The target was a polymerase nucleotidyl transferase domain-containing protein from a Bacteroidota bacterium, possibly represented here by a single domain. Its binding site combined a largely charged helical surface with neighbouring loops, and the binder was an antibody Fv of 227 residues. Nothing was measured in the laboratory; every structure and every outcome was a computed prediction.

Target sequence: MAKSEIVEVLKKYIFILRSEGITVDKAYLYGSYLTNTATEDSDIDVLIVTENENDHLTGKIWSLTKRVNSRIEPYLIE

Starting design: VH: QVQLVQSGAEVKKPGASVKVSCKASGYTFTYHYMHWVRQAPGQGLEWMGEISLKSDKKNYNEKFNTRVTMTRDTSTSTVYMELSSLRSEDTAVYYCVLWGYDSNGDRNDYWGQGTTVTVSS VL: DIQLTQSPSFLSASVGDRVTITCSASTSGGFVEWYQQKPGKAPKLLIYTNSKLKSGVPSRFSGSGSGTEFTLTISSLQPEDFATYYCHQESRRSSTFGQGTKLEIK

Predicted structure:
């Protein structure tokens, strides 16, 4: 998957998170896409900077990946 | 334009298996999940499991874990749900479902028309 | 694993009534959807994210709640609202429906 396609996937995911009322200050792509070692089946690793990290948001963020792209692996930080 | 068209009704005996198909038209398979939901006569909705269309990742409801198999064929845009060791309580309408969002961030859910499976001796 | 319990299981009301259906989740902090299902039809989404009205759904439908307690309200019941209503919640690897609330019009 081209890097521009990954960026569009992440933009859609962030848009959906915000539409669901989840605060997203910043989002960072990391892992194999950062190091240019990604394959078509590689996970899309994303750090999501939010004001209020908690376990309830983690569950919701993961459930939302199914409706955007199941390769997204989100991790919340403050 | 997305339509989910399921295979026709089935009549099965206890102990048999059934394989229900769900063809997606107007939709190119991506990394979204397709879900299977069933409903026995007069009963509520029951989620059976999910399969990621492009990556083939799967999660099954624990209740069905040993009896259900979900597969897909990306070349025909078709998803399959096979339920083995059928019992009378598996008599139900089986739906395939795509839960998603449109470009405006509103929910955009697609349900198949349902497949009636009748398990009787 | 999330369990959703709806109350009441059965409700009879008159046209024009205000109707409230509740959904209790075993795990706090989730987000619920509400579905309407008429006999012989697939469910239709009414509400998502606890309180967001899906486009095209009449404004007499509303949702509220947070934590473990969620409600669907119909502000003025219409004859076409005779149906069964389900709350629904999705987690990372699973999905759960409430047992349903059958609404009959008196």
């Amino acid at each position: 998957m081209a890097k521009s396609e990954i960026v569009e996937v992440l933009k859609k995911y962030i848009f959906i998170l915000r539409s669901e009322g989840i605060t997203v200050d910043k989002a960072y792509l990391y892992g194999s896409y950062l190091t240019n070692t990604a394959t078509e089946d590689s996970d899309i690793d994303v750090l999501i900077v939010t004001e209020n990290e908690n376990d309830h948001l983690t569950g919701k963020i993961w459930s939302l990946t199914k409706r955007v792209n199941s390769r997204i692996e989100p991790y919340l930080i403050e | 334009q997305v339509q989910l068209v399921q295979s026709g009704a089935e009549v099965k005996k206890p102990g048999a298996s059934v394989k229900v198909s769900c063809k997606a038209s107007g939709y190119t398979f991506t990394y979204h999940y397709m879900h299977w939901v069933r409903q026995a006569p007069g009963q509520g909705l029951e989620w059976m499991g999910e399969i990621s269309l492009k990556s083939d990742k799967k999660n099954y409801n624990e209740k069905f874990n040993t009896r259900v198999t979900m597969t897909r064929d990306t070349s025909t845009s078709t998803v399959y749900m096979e339920l083995s060791s059928l019992r009378s309580e598996d008599t139900a309408v089986y739906y395939c479902v795509l839960w998603g969002y449109d470009s405006n961030g509103d929910r955009n859910d697609y349900w198949g028309q349902g497949t009636t499976v009748t398990v009787s001796s | 694993d999330i369990q959703l319990t709806q109350s009441p299981s059965f409700l009879s009301a008159s046209v024009g009534d205000r109707v409230t259906i509740t959904c209790s989740a075993s795990t706090s902090g989730g987000f619920v959807e509400w579905y309407q299902q008429k006999p012989g039809k697939a469910p239709k989404l009414l509400i998502y994210t606890n309180s967001k009205l899906k486009s095209g759904v009449p404004s007499r439908f509303s949702g509220s709640g947070s934590g473990t307690e969620f409600t669907l309200t119909i502000s003025s019941l219409q004859p076409e609202d005779f149906a069964t209503y389900y709350c629904h919640q999705e987690s990372r690897r699973s999905s759960t429906f409430g047992q349903g609330t059958k609404l009959e019009i008196k």

Residues are numbered sequentially along each chain; binder residues are marked heavy or light, and all others belong to the target. In the starting model, heavy E50 and light E90 formed salt bridges with K66, while heavy Y33 packed against it and hydrogen-bonded to it, backbone to backbone. The adjacent R67 paired with light E33 and light E90 and lay against heavy H32, heavy W99, heavy Y101 and heavy R107. To one side, the first and second heavy-chain complementarity-determining regions (CDR-H1 and CDR-H2) met the loop residues E40, D43 and N69 to R71. To the other, CDR-H3 and CDR-L2 reached the helix bearing I16, S19 and E20. Each variant was built on the best design so far, termed the template.

When heavy G105N + light S91Y was introduced, predicted binding went down. Heavy G105 in CDR-H3 had grazed F15, I16 and S19, and the backbone of light S91 in CDR-L3 had hydrogen-bonded to K66. The variant could not be placed reliably on the target. Either larger side chain may have crowded the interface, but their effects could not be separated.

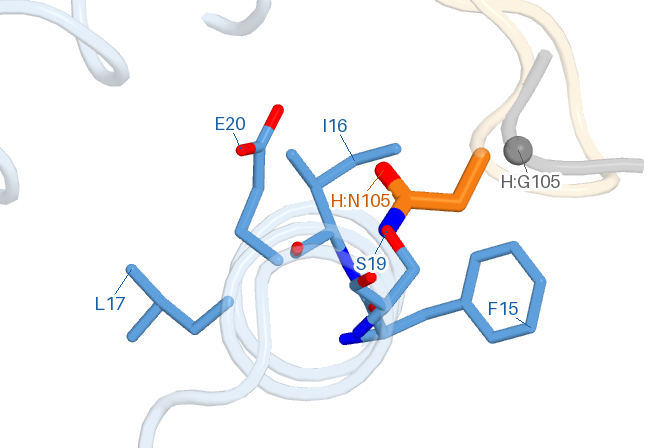
Heavy G105N laid onto the template pose, with the old residue in gray, the new in orange, and target F15, I16, L17, S19 and E20 in blue. In every panel, a dashed line is a polar contact in that particular model; a bond that most other predictions lack is treated as absent in the text.

Predicted binding by the light F31P variant trailed far behind that of the template. The phenylalanine, in CDR-L1, had rested against K60, and no dependable pose emerged without it. Proline offers less packing surface and also restricts the backbone, either of which could have accounted for the loss.

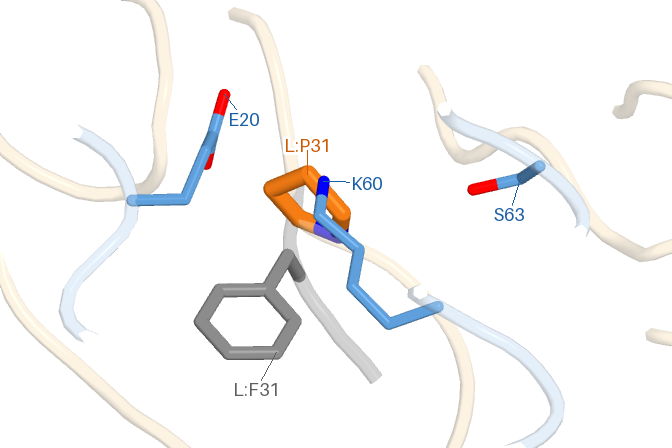
Light F31P laid onto the template pose, with target E20, K60 and S63.

Following heavy E50R, the target was predicted to be bound far worse than by the template. This CDR-H2 glutamate had packed against K66 and formed a salt bridge with it. The variant had no well-defined pose, plausibly because arginine turned that attraction into repulsion.

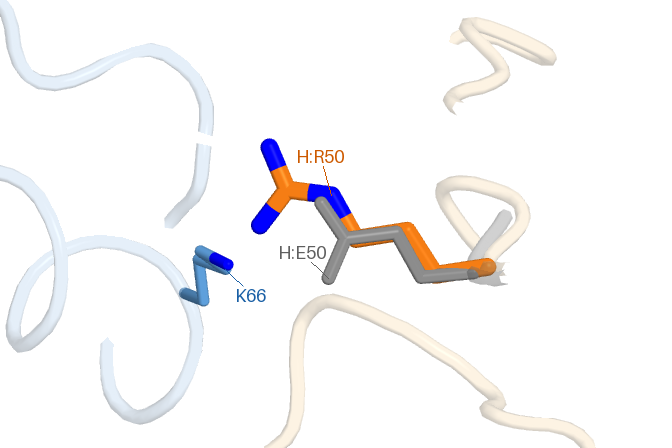
Heavy E50R laid onto the template pose, with target K66.

With light E33V, modelled binding fell steeply. The change removed the CDR-L1 carboxylate that had paired with R67, and the binder's placement became uncertain. A short, nonpolar valine presumably left the arginine's charge less well compensated among the surrounding aromatic rings.

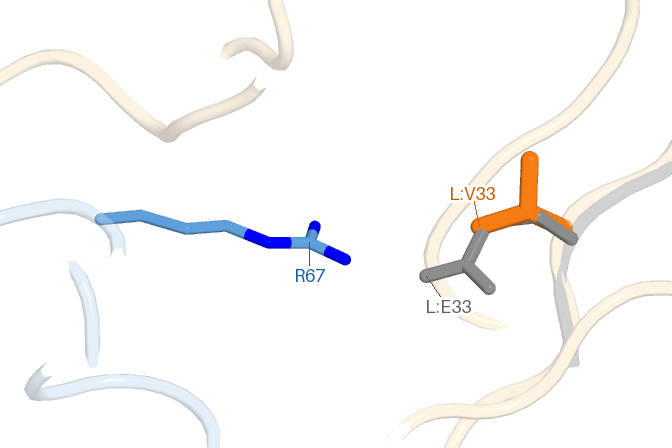
Light E33V laid onto the template pose, with target R67.

Computed binding by the heavy S52H + light R92W variant fell well short of the template's. Heavy S52 in CDR-H2 had hydrogen-bonded to S70, and light R92 in CDR-L3 had lain against W62. No trustworthy pose was obtained. Both changes introduced rings that may have been difficult to accommodate, and neither could be blamed individually.

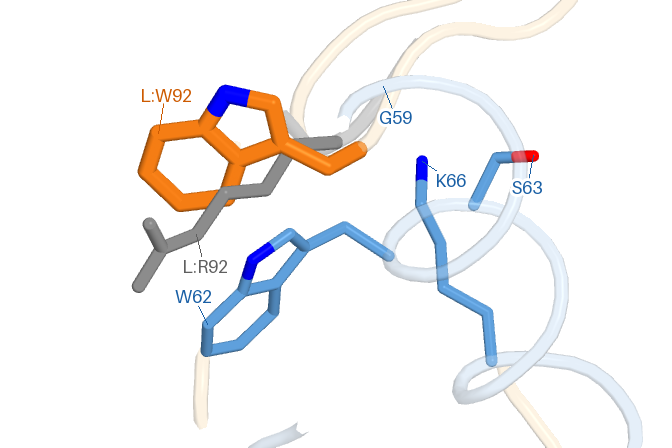
Light R92W laid onto the template pose, with target G59, W62, S63 and K66.

After heavy N104D, the target was predicted to be bound better, and this variant became the template. The CDR-H3 residue only brushed F15 both before and after, while heavy Y31 lost its packing against M1, so the contacts did not explain the gain. An added negative charge may have suited a site rich in lysine and arginine.

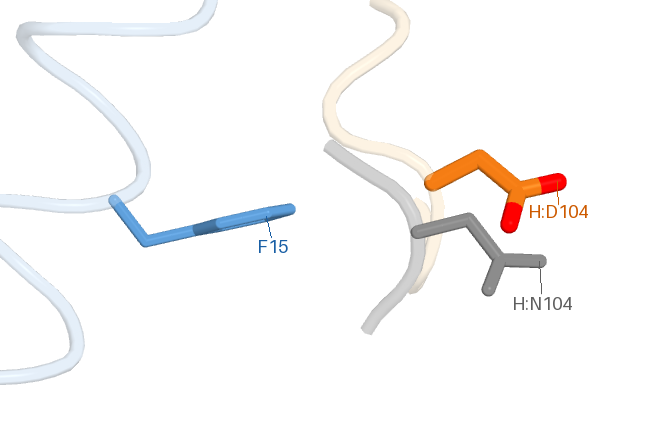
Heavy N104D, with target F15.

When heavy Y101H + light G30Q was added, predicted binding went up, and both changes were carried forward. In CDR-H3, histidine preserved the tyrosine's packing against I16 and R67 and its hydrogen bond to E20, although it no longer packed against E20. The backbone of heavy G100 gained a hydrogen bond to R67. Light position 30, in CDR-L1, made no persistent target contact as either residue. This comparison alone could not apportion the benefit.

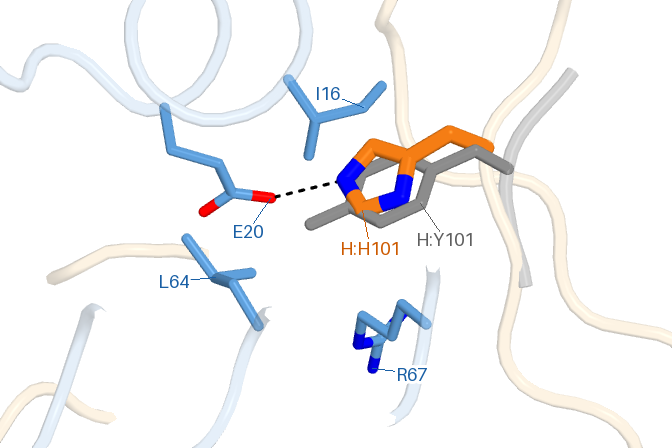
Heavy Y101H, with target I16, E20, L64 and R67.

Predicted binding by the heavy N108L + light E90D variant lagged far behind that of the new template. Heavy N108 in CDR-H3 had no lasting contact with the target, whereas light E90 in CDR-L3 had packed against S63 and K66 and formed salt bridges with K66 and R67. Aspartate keeps the charge but is a methylene shorter, so it may have lacked the necessary reach. The pose was unresolved, however, and the leucine might also have contributed.

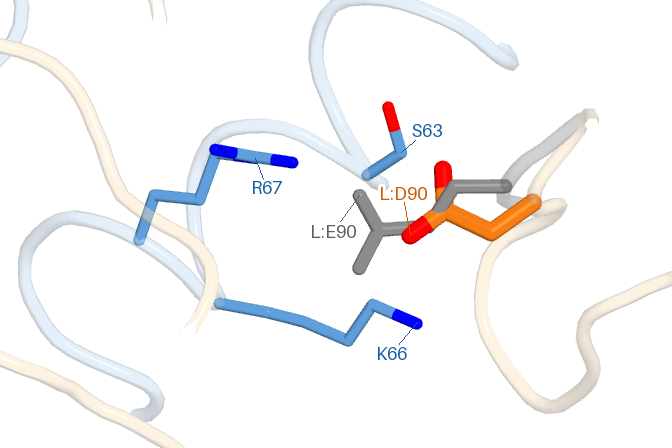
Light E90D laid onto the template pose, with target S63, K66 and R67.

Following heavy S52A + heavy H101Q, the target was expected to be bound worse than by the template. Alanine, lacking a hydroxyl, lost the hydrogen bond to S70. Glutamine still lay against I16 and R67 but hydrogen-bonded to R67 instead of E20. Heavy Y33 lost its backbone bond to K66, and the packing of heavy E50 against K66 and heavy W99 against R67 disappeared. Heavy K57 gained salt bridges with D43 and E73 and a bond to the S70 backbone, which apparently did not compensate.

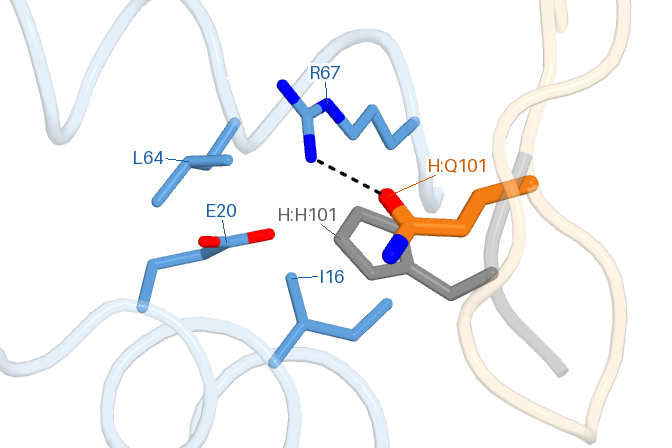
Heavy H101Q, with target I16, E20, L64 and R67.

On introducing heavy S55N + light Q30G, modelled binding dropped sharply. In CDR-H2, asparagine turned a glancing contact with S70 into a hydrogen bond, while the restored light-chain glycine only skimmed H56. Heavy H101 gained packing against E20, and light R92 a backbone bond to K66, but heavy H32 lost its bond to the V68 backbone and light E90 its packing against K66. New hydrogen bonds were thus no guarantee of a better design.

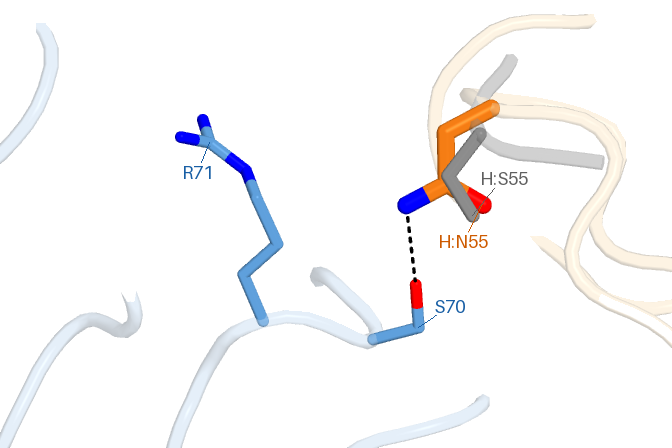
Heavy S55N, with target S70 and R71.

Computed binding by the heavy H101Q + light E90D variant was far below the template's. Glutamine retained only packing against R67, and aspartate held K66 but relinquished S63 and R67. The binder shifted, with heavy K57 again engaging D43, S70 and E73 as heavy Y33, heavy E50 and heavy W99 lost contacts at K66 and R67. The pair of changes appeared to loosen the centre of the interface.

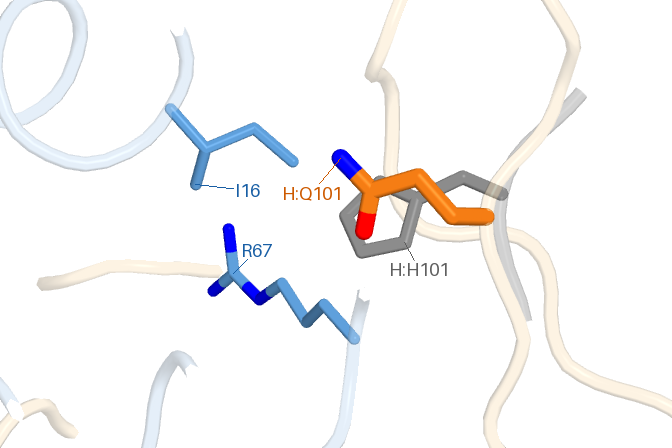
Heavy H101Q, with the template laid onto the new pose and target I16 and R67 shown.

After light Q30G alone, the target was predicted to be bound much less well than by the template. Neither residue contacted the target consistently, so the contacts offered no explanation; glycine may have made CDR-L1 too flexible. This reversion showed that the glutamine mattered in the template and cautioned against crediting the earlier gain to heavy Y101H. It could also account for the loss seen alongside heavy S55N.

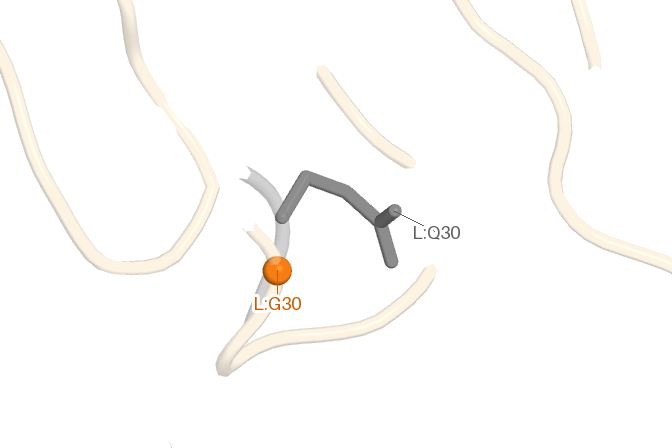
Light Q30G, with no target residue near enough to be drawn.

When heavy G100A + light E90D was made, predicted binding declined greatly. The backbone bond from heavy position 100 in CDR-H3 to R67 vanished, and aspartate again reached K66 without S63 or R67. Heavy H101 lost its bond to E20, and heavy Y33 and heavy E50 lost contacts with K66, while heavy K57 and light S28 gained peripheral ones. The result was consistent with a need for glutamate's length, although light E90D was never examined alone.

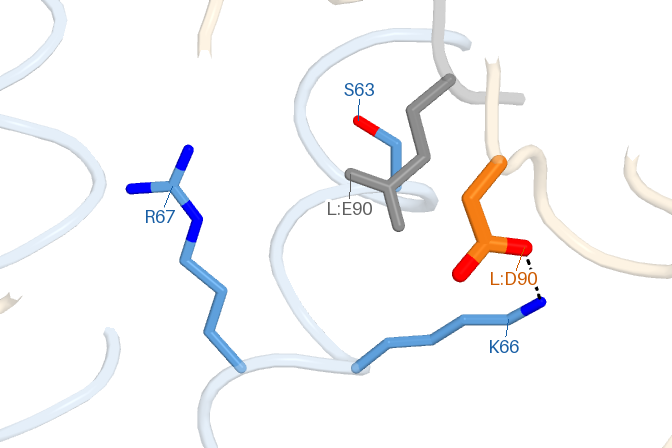
Light E90D, with target S63, K66 and R67.

Predicted binding by the heavy S103E variant resembled that of the template, and the change was not retained. Either side chain at this CDR-H3 position made only marginal contact with F15, which may explain the tolerance. New hydrogen bonds from heavy K57 to the S70 backbone and from the heavy G105 backbone to S19 brought no evident benefit, and neither did the extra negative charge.

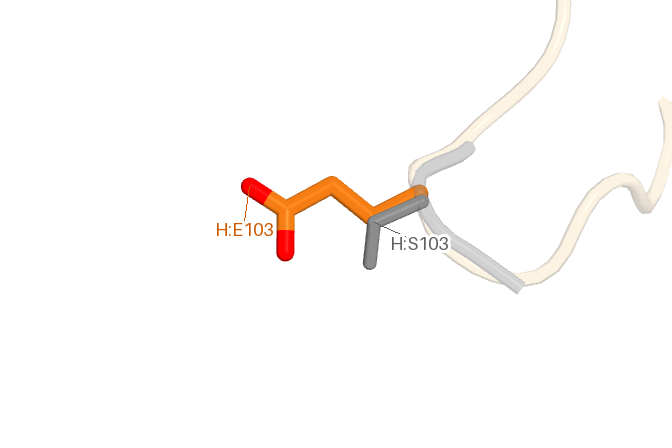
Heavy S103E, with no target residue near enough to be drawn.

Following heavy H101Q alone, the target was predicted to be bound far worse than by the template. Glutamine stayed against I16 but stopped packing against R67, hydrogen-bonding to it in place of E20. Heavy G100 lost its bond to R67, and heavy Y33 and heavy E50 lost contacts with K66, despite gains by heavy K57 and light T49. Since both tyrosine and histidine had served here, a ring able to hydrogen-bond to E20 seemed preferred. The milder decline in combination with heavy S52A suggested that the alanine had partly offset this change.

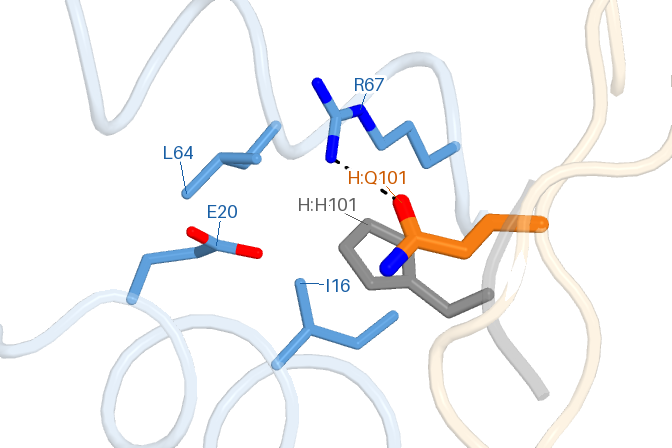
Heavy H101Q, with target I16, E20, L64 and R67.

With heavy G105L, computed binding went down substantially. Glycine had lightly touched F15, I16 and S19, whereas leucine found no stable contact. The binder moved, bringing light F31 against L64 but costing heavy Y33, heavy E50 and heavy W99 contacts with K66 and R67. Together with the earlier variant containing asparagine here, this suggested that the loop needed glycine's small size or backbone freedom.

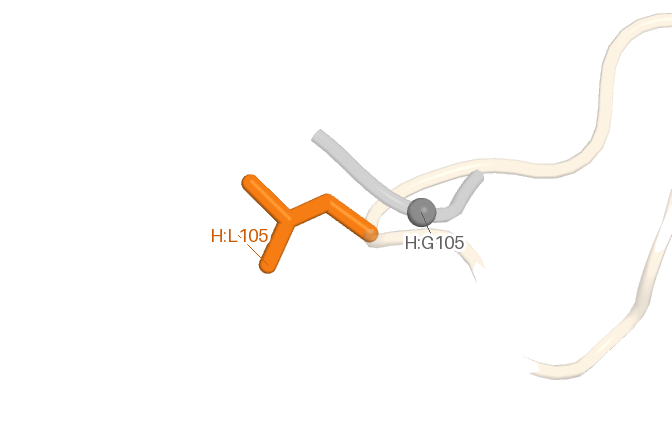
Heavy G105L, with the template laid onto the new pose and no target residue near enough to be drawn.

Modelled binding by the heavy W99V + heavy R107F variant trailed the template's by a wide margin. Both CDR-H3 residues had packed against R67, and valine no longer did so. Phenylalanine kept that packing and removed a positive charge near K60 and R67, but forfeited a salt bridge with E20. In the shifted pose, heavy Y31 and heavy K57 gained contacts with the target's loops, while heavy Y33, heavy E50 and heavy G100 lost central ones. Any relief of repulsion was apparently outweighed, though neither change was isolated.

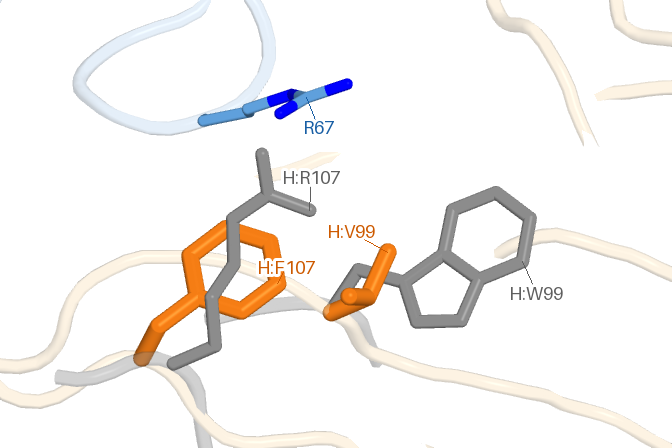
Heavy W99V + heavy R107F, with the template laid onto the new pose and target R67 shown.

The best design overall carried heavy Y101H + heavy N104D + light G30Q. Its predicted binding was far better than that of the starting design, and its interface was modelled with moderate confidence.

Final design: VH: QVQLVQSGAEVKKPGASVKVSCKASGYTFTYHYMHWVRQAPGQGLEWMGEISLKSDKKNYNEKFNTRVTMTRDTSTSTVYMELSSLRSEDTAVYYCVLWGHDSDGDRNDYWGQGTTVTVSS VL: DIQLTQSPSFLSASVGDRVTITCSASTSGQFVEWYQQKPGKAPKLLIYTNSKLKSGVPSRFSGSGSGTEFTLTISSLQPEDFATYYCHQESRRSSTFGQGTKLEIK

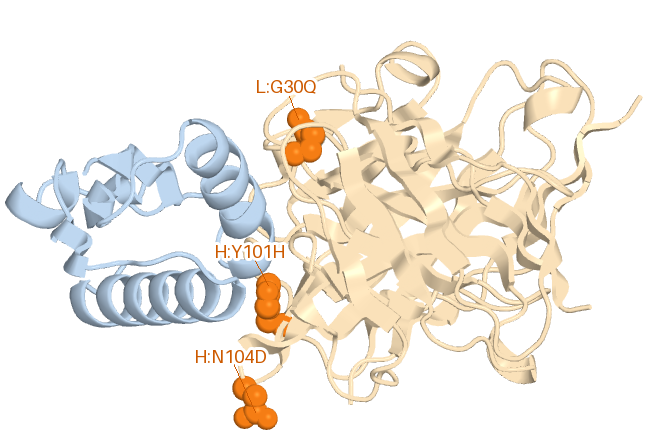
The final complex, with the target in pale blue, the binder in pale orange and the side chains that differ from the start as orange spheres.

Taken together, the predictions favored a binder organised around K66 and R67. Glutamates at heavy 50, light 33 and light 90 supplied the countercharge, and the rings of heavy H32, heavy Y33 and heavy W99 supplied packing. Heavy 101 was best served by a ring that lay against I16 and R67 while hydrogen-bonding to E20, and light 31 by phenylalanine against K60. Positions with little or no target contact also mattered, with glutamine favored at light 30, aspartate at heavy 104 and glycine at heavy 105. The predictions argued against reversing or removing the central negative charges, and probably against shortening light E90. They likewise disfavored proline at light 31, glutamine at heavy 101, bulk at heavy 105, and changes that gained peripheral contacts at the expense of those around K66 and R67.